Researcher: The target is the phosphocarrier protein HPr from Borreliaceae, and the binder is a nanobody.
Target sequence: MVKKEATIKAINGLHVRPASTFVKRAKEYISDVSIEADGKSVSGKSLFRLQTLELSVGKKLLVCADGADEERAANELAELIESFKE
Starting nanobody: QVQLVESGGGLVQAGGSLRLSCAASGSISGFHNMGWYRQAPGKQRDFLAVIDYSGKAQYADSVKGRFTISRDNAKNTAYLQMNSLKVEDTAVYYCAANPDPDSGDLYWGQGTQVTVSS

Predicted starting complex, target first:
Amino acid sequence: MVKKEATIKAINGLHVRPASTFVKRAKEYISDVSIEADGKSVSGKSLFRLQTLELSVGKKLLVCADGADEERAANELAELIESFKE
Amino acid sequence: QVQLVESGGGLVQAGGSLRLSCAASGSISGFHNMGWYRQAPGKQRDFLAVIDYSGKAQYADSVKGRFTISRDNAKNTAYLQMNSLKVEDTAVYYCAANPDPDSGDLYWGQGTQVTVSS
Repeated sequence: MVKKEATIKAINGLHVRPASTFVKRAKEYISDVSIEADGKSVSGKSLFRLQTLELSVGKKLLVCADGADEERAANELAELIESFKE
Repeated sequence: QVQLVESGGGLVQAGGSLRLSCAASGSISGFHNMGWYRQAPGKQRDFLAVIDYSGKAQYADSVKGRFTISRDNAKNTAYLQMNSLKVEDTAVYYCAANPDPDSGDLYWGQGTQVTVSS
């Protein structure tokens, strides 16, 4: 299992549009993907569950990947989260 | 082809209640998750609530205690009971659903306007 920290840069947080983009990308990896924030952990491949975290700008989270491509998944998905601007 | 159709919106005084309905129709007969979002002018579409096929519900903090999501699986319909409405609840309310809990895409309704007057 690999965990990578990311910070929400999008001024509107991880709202439904960027969250959808994240989930679609996460499903391309073999690894299981989860997001940890504020003591909660949800699947990073489930759009509605991601929305329950209510991740606002500046919030720190961990991208957790466990599987054959875990290091690439964690690194690339953390970068994707930080790439969202709005 | 899938359609989600919201109903029950309208004008209501502050402190009042409304019940929204979202009926699903078309080529998909069941949705694993059904949920509600809202969008005020100039704002992002905000998550409100989700309910899975088993009836387990989760809510945004801003509406906990005032809004209740429910569903009738036989009718492929979700409901949002909105109590103690405030002017700040004025928005277009959208039903959303996915048949697969692991989908990154949602099916969306057309939206129904809720206007709360003081």
Every structure and outcome discussed here was computed from models of the interface, not measured in an experiment, so whether any of these designs really binds is unknown.

Researcher: Counting residues straight along each chain, the first step is N98A/G104A, two swaps in the binder's CDR3. N98 lies against the target's F48, and G104 makes a backbone H-bond to the target's S20. What happens?

Modeller: Predicted binding is stronger, so both swaps carry forward. A98 still touches F48, while A104 keeps the backbone bond to S20 and adds contact with V23 and K24. D105 also gains an H-bond to S20. A likely reason is that the methyl group at 104 covers target surface that glycine leaves bare, though the two swaps aren't separated.

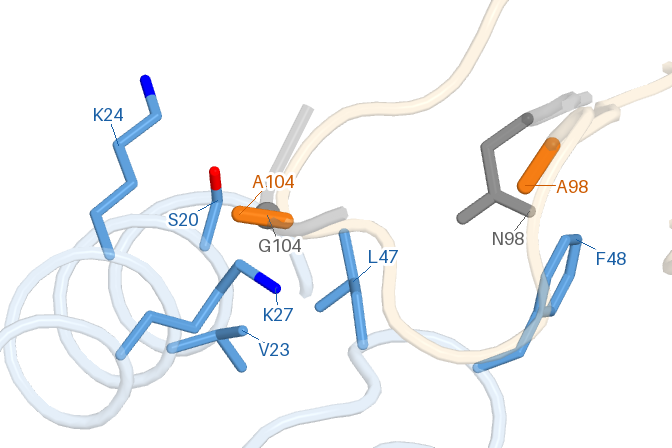
N98A/G104A near the target's S20, V23, K24, K27, L47 and F48, with old side chains in gray, new ones in orange and target residues in blue. Throughout, dashed lines are the polar contacts of just the one model drawn; only those that persist from model to model count as bonds in the text.

Researcher: Next is G35A/S103G/L106K. G35 is in CDR1, close to F48; S103 and L106 are in CDR3, where S103 shares a backbone H-bond with the target's L47 and L106 rests on L47 and F48.

Modeller: This is a far poorer predicted binder, and the running best stays. K106 reaches S20 with an H-bond but gives up F48, and the backbone bond at 103 disappears. A35 does touch F48. Putting a charge where a greasy side chain met greasy residues probably hurts, but three swaps share the result.

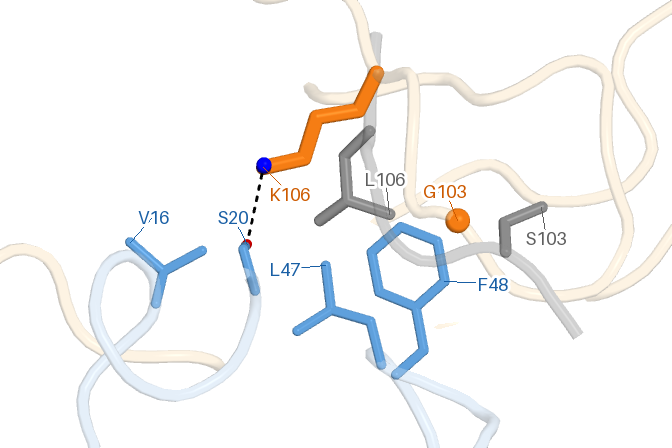
G35A/S103G/L106K, showing positions 103 and 106 beside the target's V16, S20, L47 and F48.

Researcher: What about G35F/S103N, which puts a large aromatic ring in CDR1 and a bigger polar side chain in CDR3?

Modeller: It ranks far lower, and nothing is carried forward. The model can't settle on a reliable placement for this variant, so there are no new contacts to interpret. Perhaps phenylalanine is too bulky where glycine sat near F48, but that remains a guess.

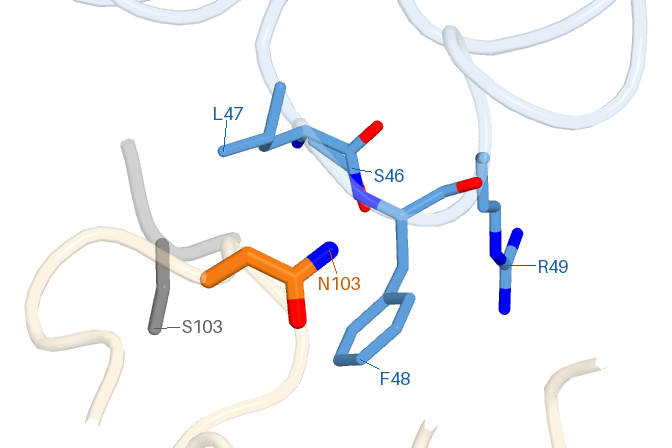
G35F/S103N, showing N103 laid onto the earlier design's pose near the target's S46, L47, F48 and R49.

Researcher: Then N33H/D105I. N33 is a CDR1 residue against F48, and D105 in CDR3 pairs with the target's K24 through a salt bridge and with S20 through an H-bond.

Modeller: Predicted binding is essentially unchanged, so the running best is kept. H33 touches R49 as well as F48. I105 loses both polar links yet still lies against K24. The gain at one position may offset the loss at the other; the pair can't tell us.

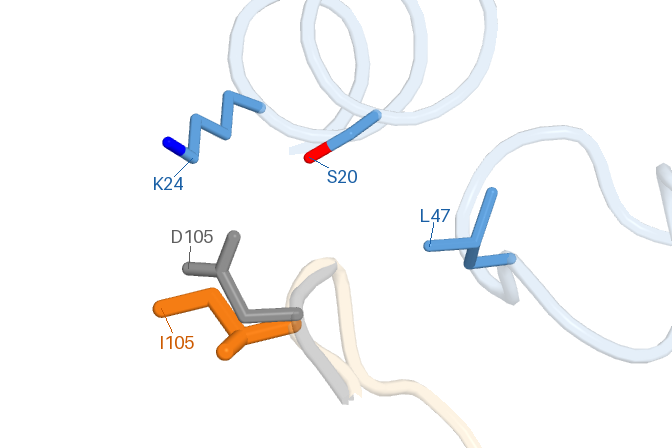
N33H/D105I, showing position 105 with the target's S20, K24 and L47.

Researcher: Now A96F/A97N, at the beginning of CDR3. Both alanines sit at the edge of F48.

Modeller: Predicted binding is much weaker, and the swaps are dropped. F96 does make fuller contact with F48, but framework residue Y37 loses F48 and the target's Q51, and Q44 loses its H-bond to H15. One aromatic contact seems to come at the expense of its neighbours, possibly because the larger side chains need room.

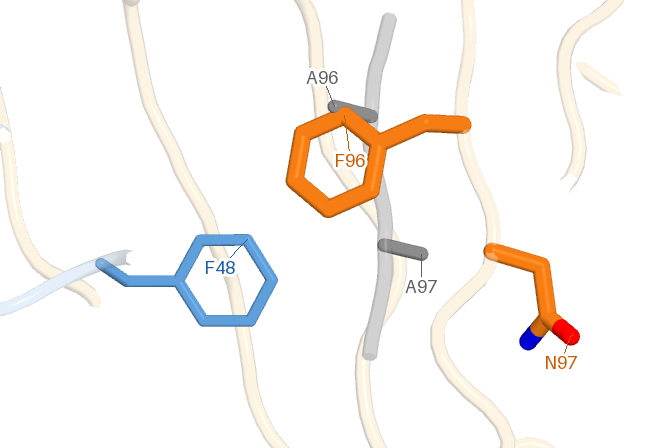
A96F/A97N beside the target's F48.

Researcher: Suppose position 96 gets smaller instead: Y59P/A96G. Y59, in CDR2, only grazes the target's E54.

Modeller: That variant is a poorer predicted binder, though the drop is less severe than in the previous step, and the running best stands. Neither new residue holds a steady contact. Y37 again loses F48, Q44 loses its bond to H15, and F47 leaves T52. The direct contacts given up are minor, so they don't explain the drop; it shows up mostly in neighbouring residues.

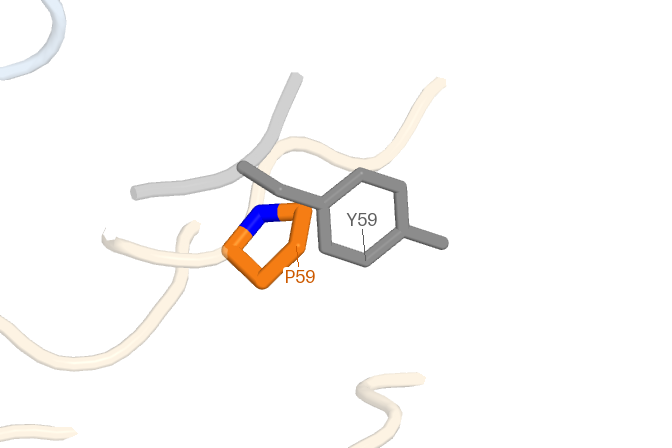
Y59P/A96G, showing position 59, with no target residue close enough to be drawn.

Researcher: Consider V50L/A98V/D105W. V50, in CDR2, and A98 both touch F48, and D105 still pairs with K24.

Modeller: It ranks far lower, so all three swaps are left behind. L50 keeps F48 and adds T52, and V98 keeps F48. W105, however, has only slight contact with L47 in place of the links to S20 and K24. Losing those links can't be the whole story, since D105I lost them too in a step that came out level. The bulk of tryptophan may matter, but the swaps aren't isolated.

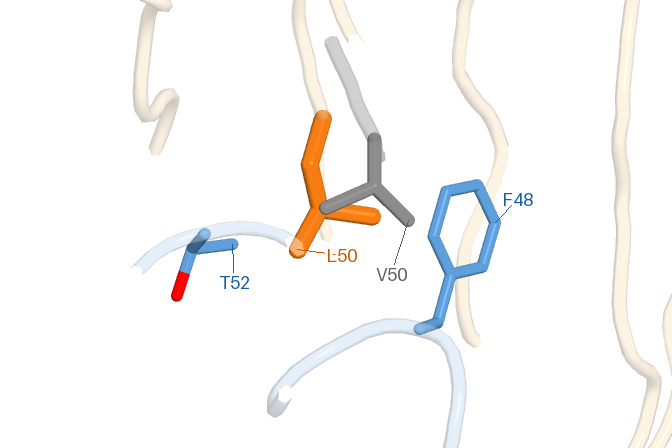
V50L/A98V/D105W, showing position 50 with the target's F48 and T52.

Researcher: And G35D/A96V/S103A, which places an acid in CDR1 and small nonpolar side chains at two CDR3 positions?

Modeller: Predicted binding is greatly reduced, and the running best remains. The nanobody settles in a different pose: D35 now lies against the target's V16, V96 only brushes V16, and A103 has no backbone bond to L47. With the whole arrangement shifted, no single swap can be blamed.

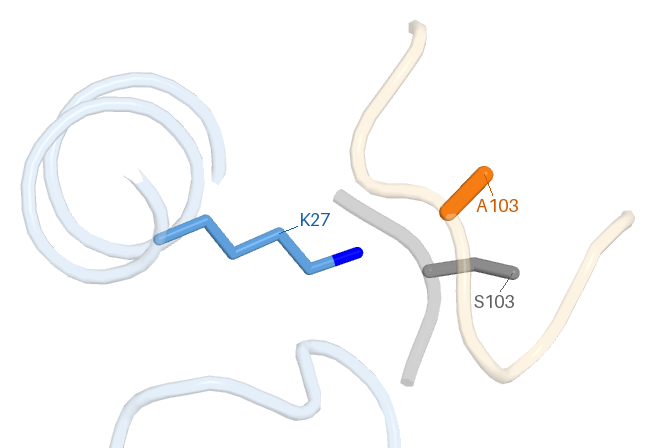
G35D/A96V/S103A, showing position 103 near the target's K27.

Researcher: Next, N33Y/L106R: a larger aromatic residue in CDR1 and a positive charge in CDR3.

Modeller: This is a far weaker predicted binder, so neither swap is kept. On paper the contacts look rich. Y33 touches F48 and R49, while R106 keeps L47 and F48 and H-bonds to Q51 and to the backbone of V16. Yet Q44 loses H15 entirely. One plausible cost is burying arginine's charge against nonpolar residues, which extra H-bonds need not repay.

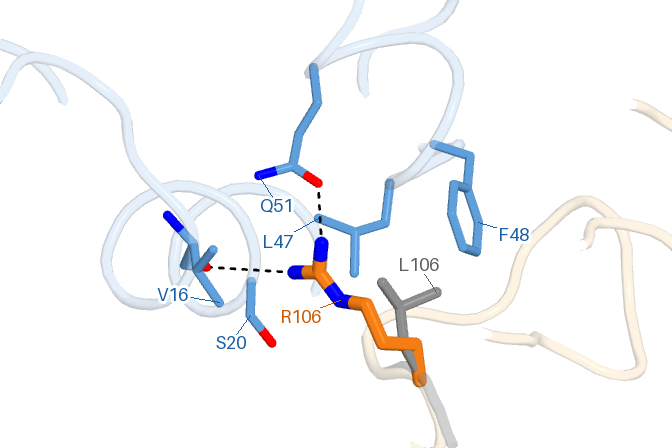
N33Y/L106R, showing position 106 among the target's V16, S20, L47, F48 and Q51.

Researcher: How about A96R/A98Y, two much larger side chains in CDR3 beside F48?

Modeller: It ranks far below the running best, which is unchanged. No dependable pose emerges, so the lost contacts can't be traced. Crowding is a reasonable suspicion, as both alanines are small and close to F48.

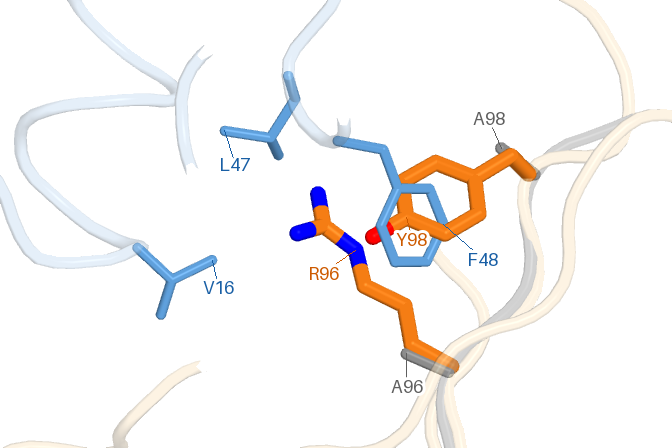
A96R/A98Y laid onto the earlier design's pose, near the target's V16, L47 and F48.

Researcher: Then N33E/Q58T/D100E. N33 touches F48, Q58 in CDR2 rests on T52, and D100 in CDR3 has no steady contact with the target.

Modeller: Predicted binding is improved, and these three swaps join the running best. E33 stays on F48 and forms a salt bridge with R49. T58 keeps T52 and gains an H-bond to R49, while E100 still touches nothing steadily. The opposite charges of E33 and R49 offer a sensible explanation, though T58 could share the credit.

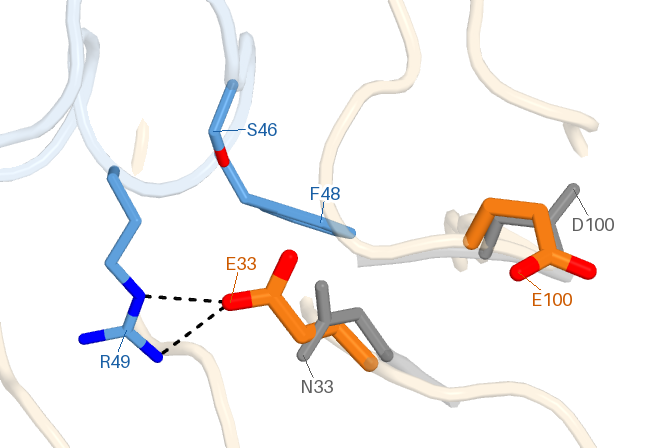
N33E/Q58T/D100E, showing positions 33 and 100 near the target's S46, F48 and R49.

Researcher: With E33 now in place, the step is E33R/Y59W/P101K. P101, in CDR3, makes a backbone H-bond to the target's S46.

Modeller: The variant is a far poorer predicted binder and is set aside. Its pose isn't reliable enough to read contacts from. E33R would set a positive charge facing the positive R49, where an acid had paired with it, so repulsion is a fair inference. The other two swaps may also contribute.

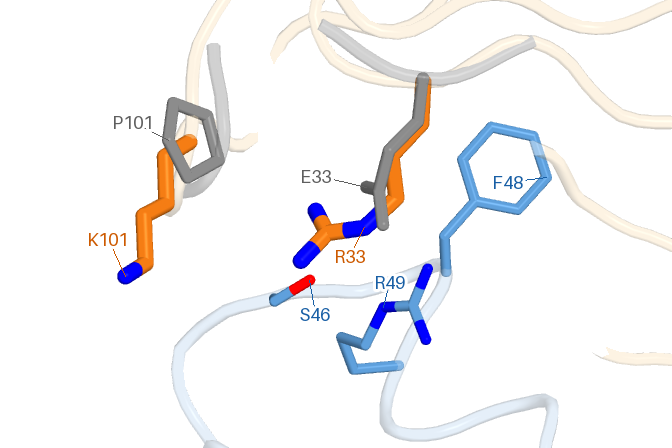
E33R/Y59W/P101K, showing positions 33 and 101 laid onto the earlier design's pose, with the target's S46, F48 and R49.

Researcher: What does G35R/D102N/A104L do? D102 makes a backbone H-bond to the target's K27, and A104 sits by V23 and K24.

Modeller: Predicted binding falls sharply, and the running best holds. Again there is no trustworthy pose, so the contacts don't explain the result. Arginine replacing glycine at 35 is the largest change in size and adds charge, but its share can't be separated out.

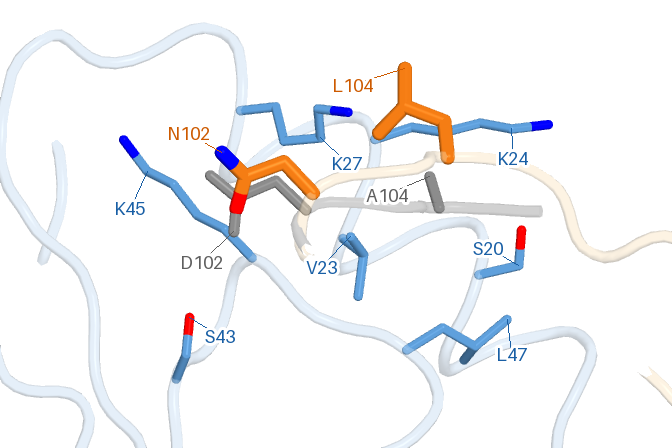
G35R/D102N/A104L, showing positions 102 and 104 laid onto the earlier design's pose, near the target's S20, V23, K24, K27, S43, K45 and L47.

Researcher: Now two aromatic swaps, E33F/A104Y, in CDR1 and CDR3.

Modeller: The two designs rank about level, so the running best isn't replaced. F33 lies on F48 and R49 without the salt bridge. Y104 keeps S20, V23 and K24 and adds K27, which D102 now also pairs with. Against that, S103 loses its backbone bond to L47, and D105 loses S20 and K24. Gains and losses seem to balance.

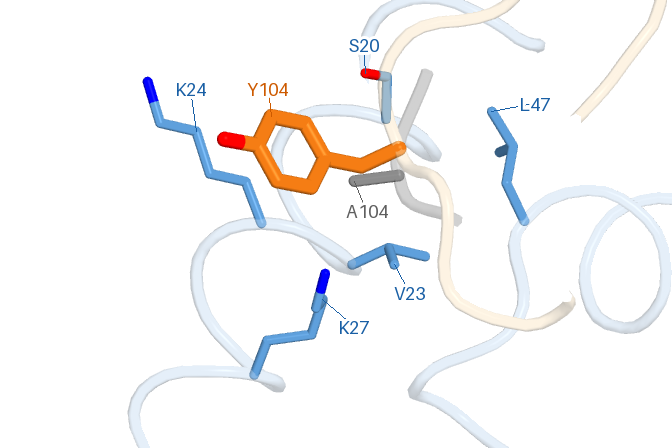
E33F/A104Y, showing position 104 with the target's S20, V23, K24, K27 and L47.

Researcher: And T58N/D102N/L106F, which has two polar replacements plus an aromatic ring at 106?

Modeller: Predicted binding hardly moves, and the running best stays. N58 repeats what T58 did with R49 and T52. N102 keeps the backbone bond to K27 and touches K45. F106 holds L47 and F48 and reaches V16, but Y37 loses F48. The nonpolar ring appears compatible with this greasy patch.

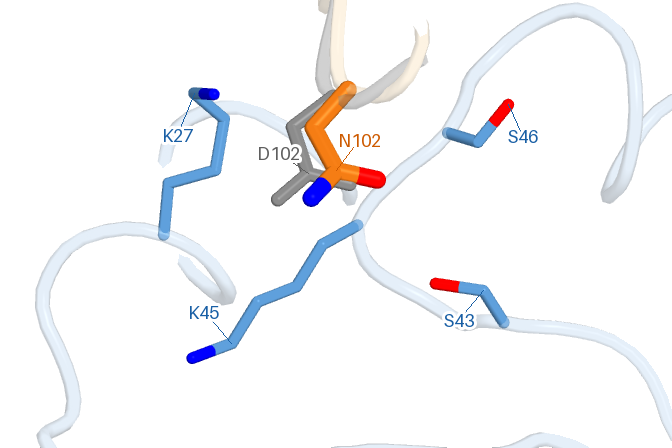
T58N/D102N/L106F, showing position 102 near the target's K27, S43, K45 and S46.

Researcher: Take E33I/D52K/S103D. D52, in CDR2, lies at the edge of R49.

Modeller: It ranks far lower, and none of the swaps is retained. I33 keeps F48 but has no charge for R49, and K52 brings a positive charge close to that same arginine. D103 loses the backbone bond to L47, and A98 comes away from F48. Like charges at 52 and R49 probably hurt, alongside whatever the other swaps cost.

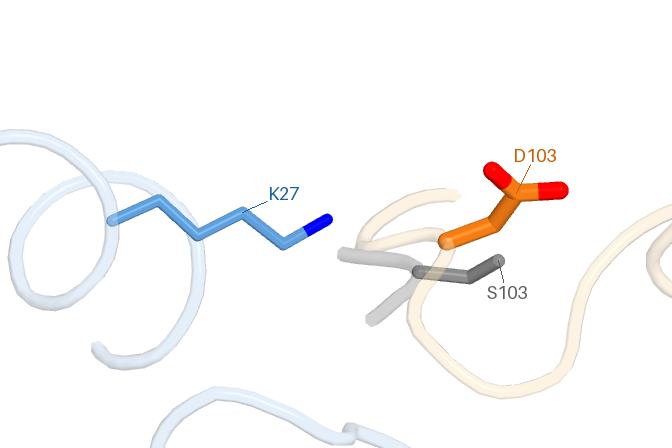
E33I/D52K/S103D, showing position 103 beside the target's K27.

Researcher: Next comes A104P/L106R, with both swaps in CDR3.

Modeller: This is a much weaker predicted binder, so the running best is untouched. P104 touches V23, K24 and K27 but loses the backbone H-bond to S20, as expected, since proline has no backbone N–H to offer once it is in a chain. R106 gains an H-bond to Q51 while still lying on L47 and F48. The lost backbone bond and the charge at 106 may both count.

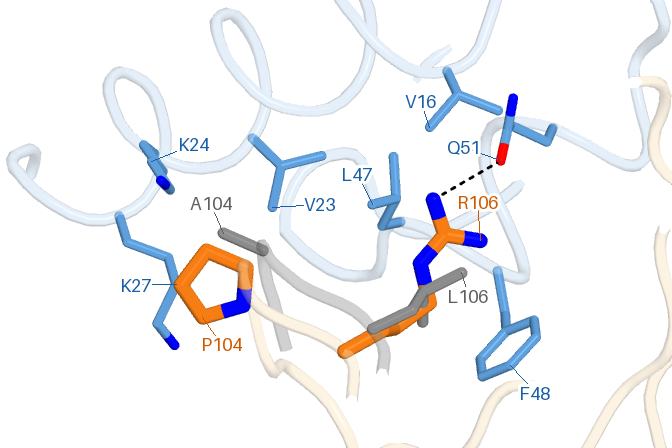
A104P/L106R among the target's V16, V23, K24, K27, L47, F48 and Q51.

Researcher: And H32Y/L106Y? H32 is in CDR1 and has no steady contact with the target.

Modeller: Predicted binding is stronger, and both swaps are carried forward. Y32 still has no steady contact. Y106 keeps L47 and F48 and adds V16, while F47 gains F48 and Y37 loses it. Tyrosine's broad ring suits this mostly nonpolar patch, which is the likelier source of the gain, although Y32 isn't tested alone.

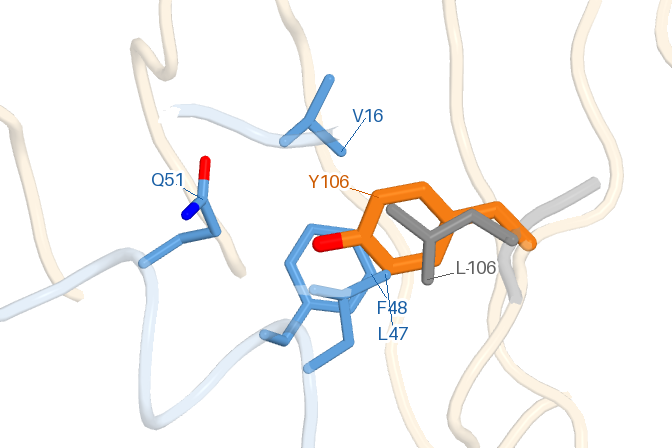
H32Y/L106Y, showing position 106 with the target's V16, L47, F48 and Q51.

Researcher: Which design finishes as the overall best?

Modeller: The one from that step, carrying H32Y/N33E/Q58T/N98A/D100E/G104A/L106Y. It is a far better predicted binder than the starting nanobody.
Final design: QVQLVESGGGLVQAGGSLRLSCAASGSISGFYEMGWYRQAPGKQRDFLAVIDYSGKATYADSVKGRFTISRDNAKNTAYLQMNSLKVEDTAVYYCAAAPEPDSADYYWGQGTQVTVSS

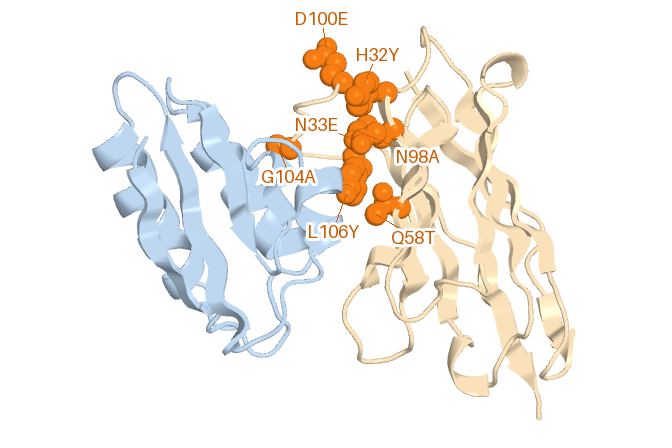
The whole final complex, with the target in pale blue, the binder in pale orange and the side chains that differ from the start as orange spheres.

Researcher: So what does this target want from a binder?

Modeller: The predictions favor a nonpolar centre with polar contacts around it. F48 is the hub, met by E33, F47, V50, A98 and Y106. Position 106 favors an aromatic ring: tyrosine came with a gain and phenylalanine held level, while every step with lysine or arginine there fell far behind.

At 33, glutamate suits R49. Histidine and phenylalanine appeared in level steps, so the salt bridge isn't indispensable, but avoid arginine there, and lysine at 52. At 58, threonine or asparagine can serve R49 and T52.

Along CDR3, the backbone bonds from P101, D102 and A104 reach S46, K27 and S20. Alanine works at 104 and tyrosine is tolerated, but proline and leucine came with large losses. D105 pairs with K24, though one step without that pairing came out level.

Keep G35, A96 and S103 as they are: every step that changed any of them lost ground. Those swaps always came in company, so that is a caution and not a proven rule.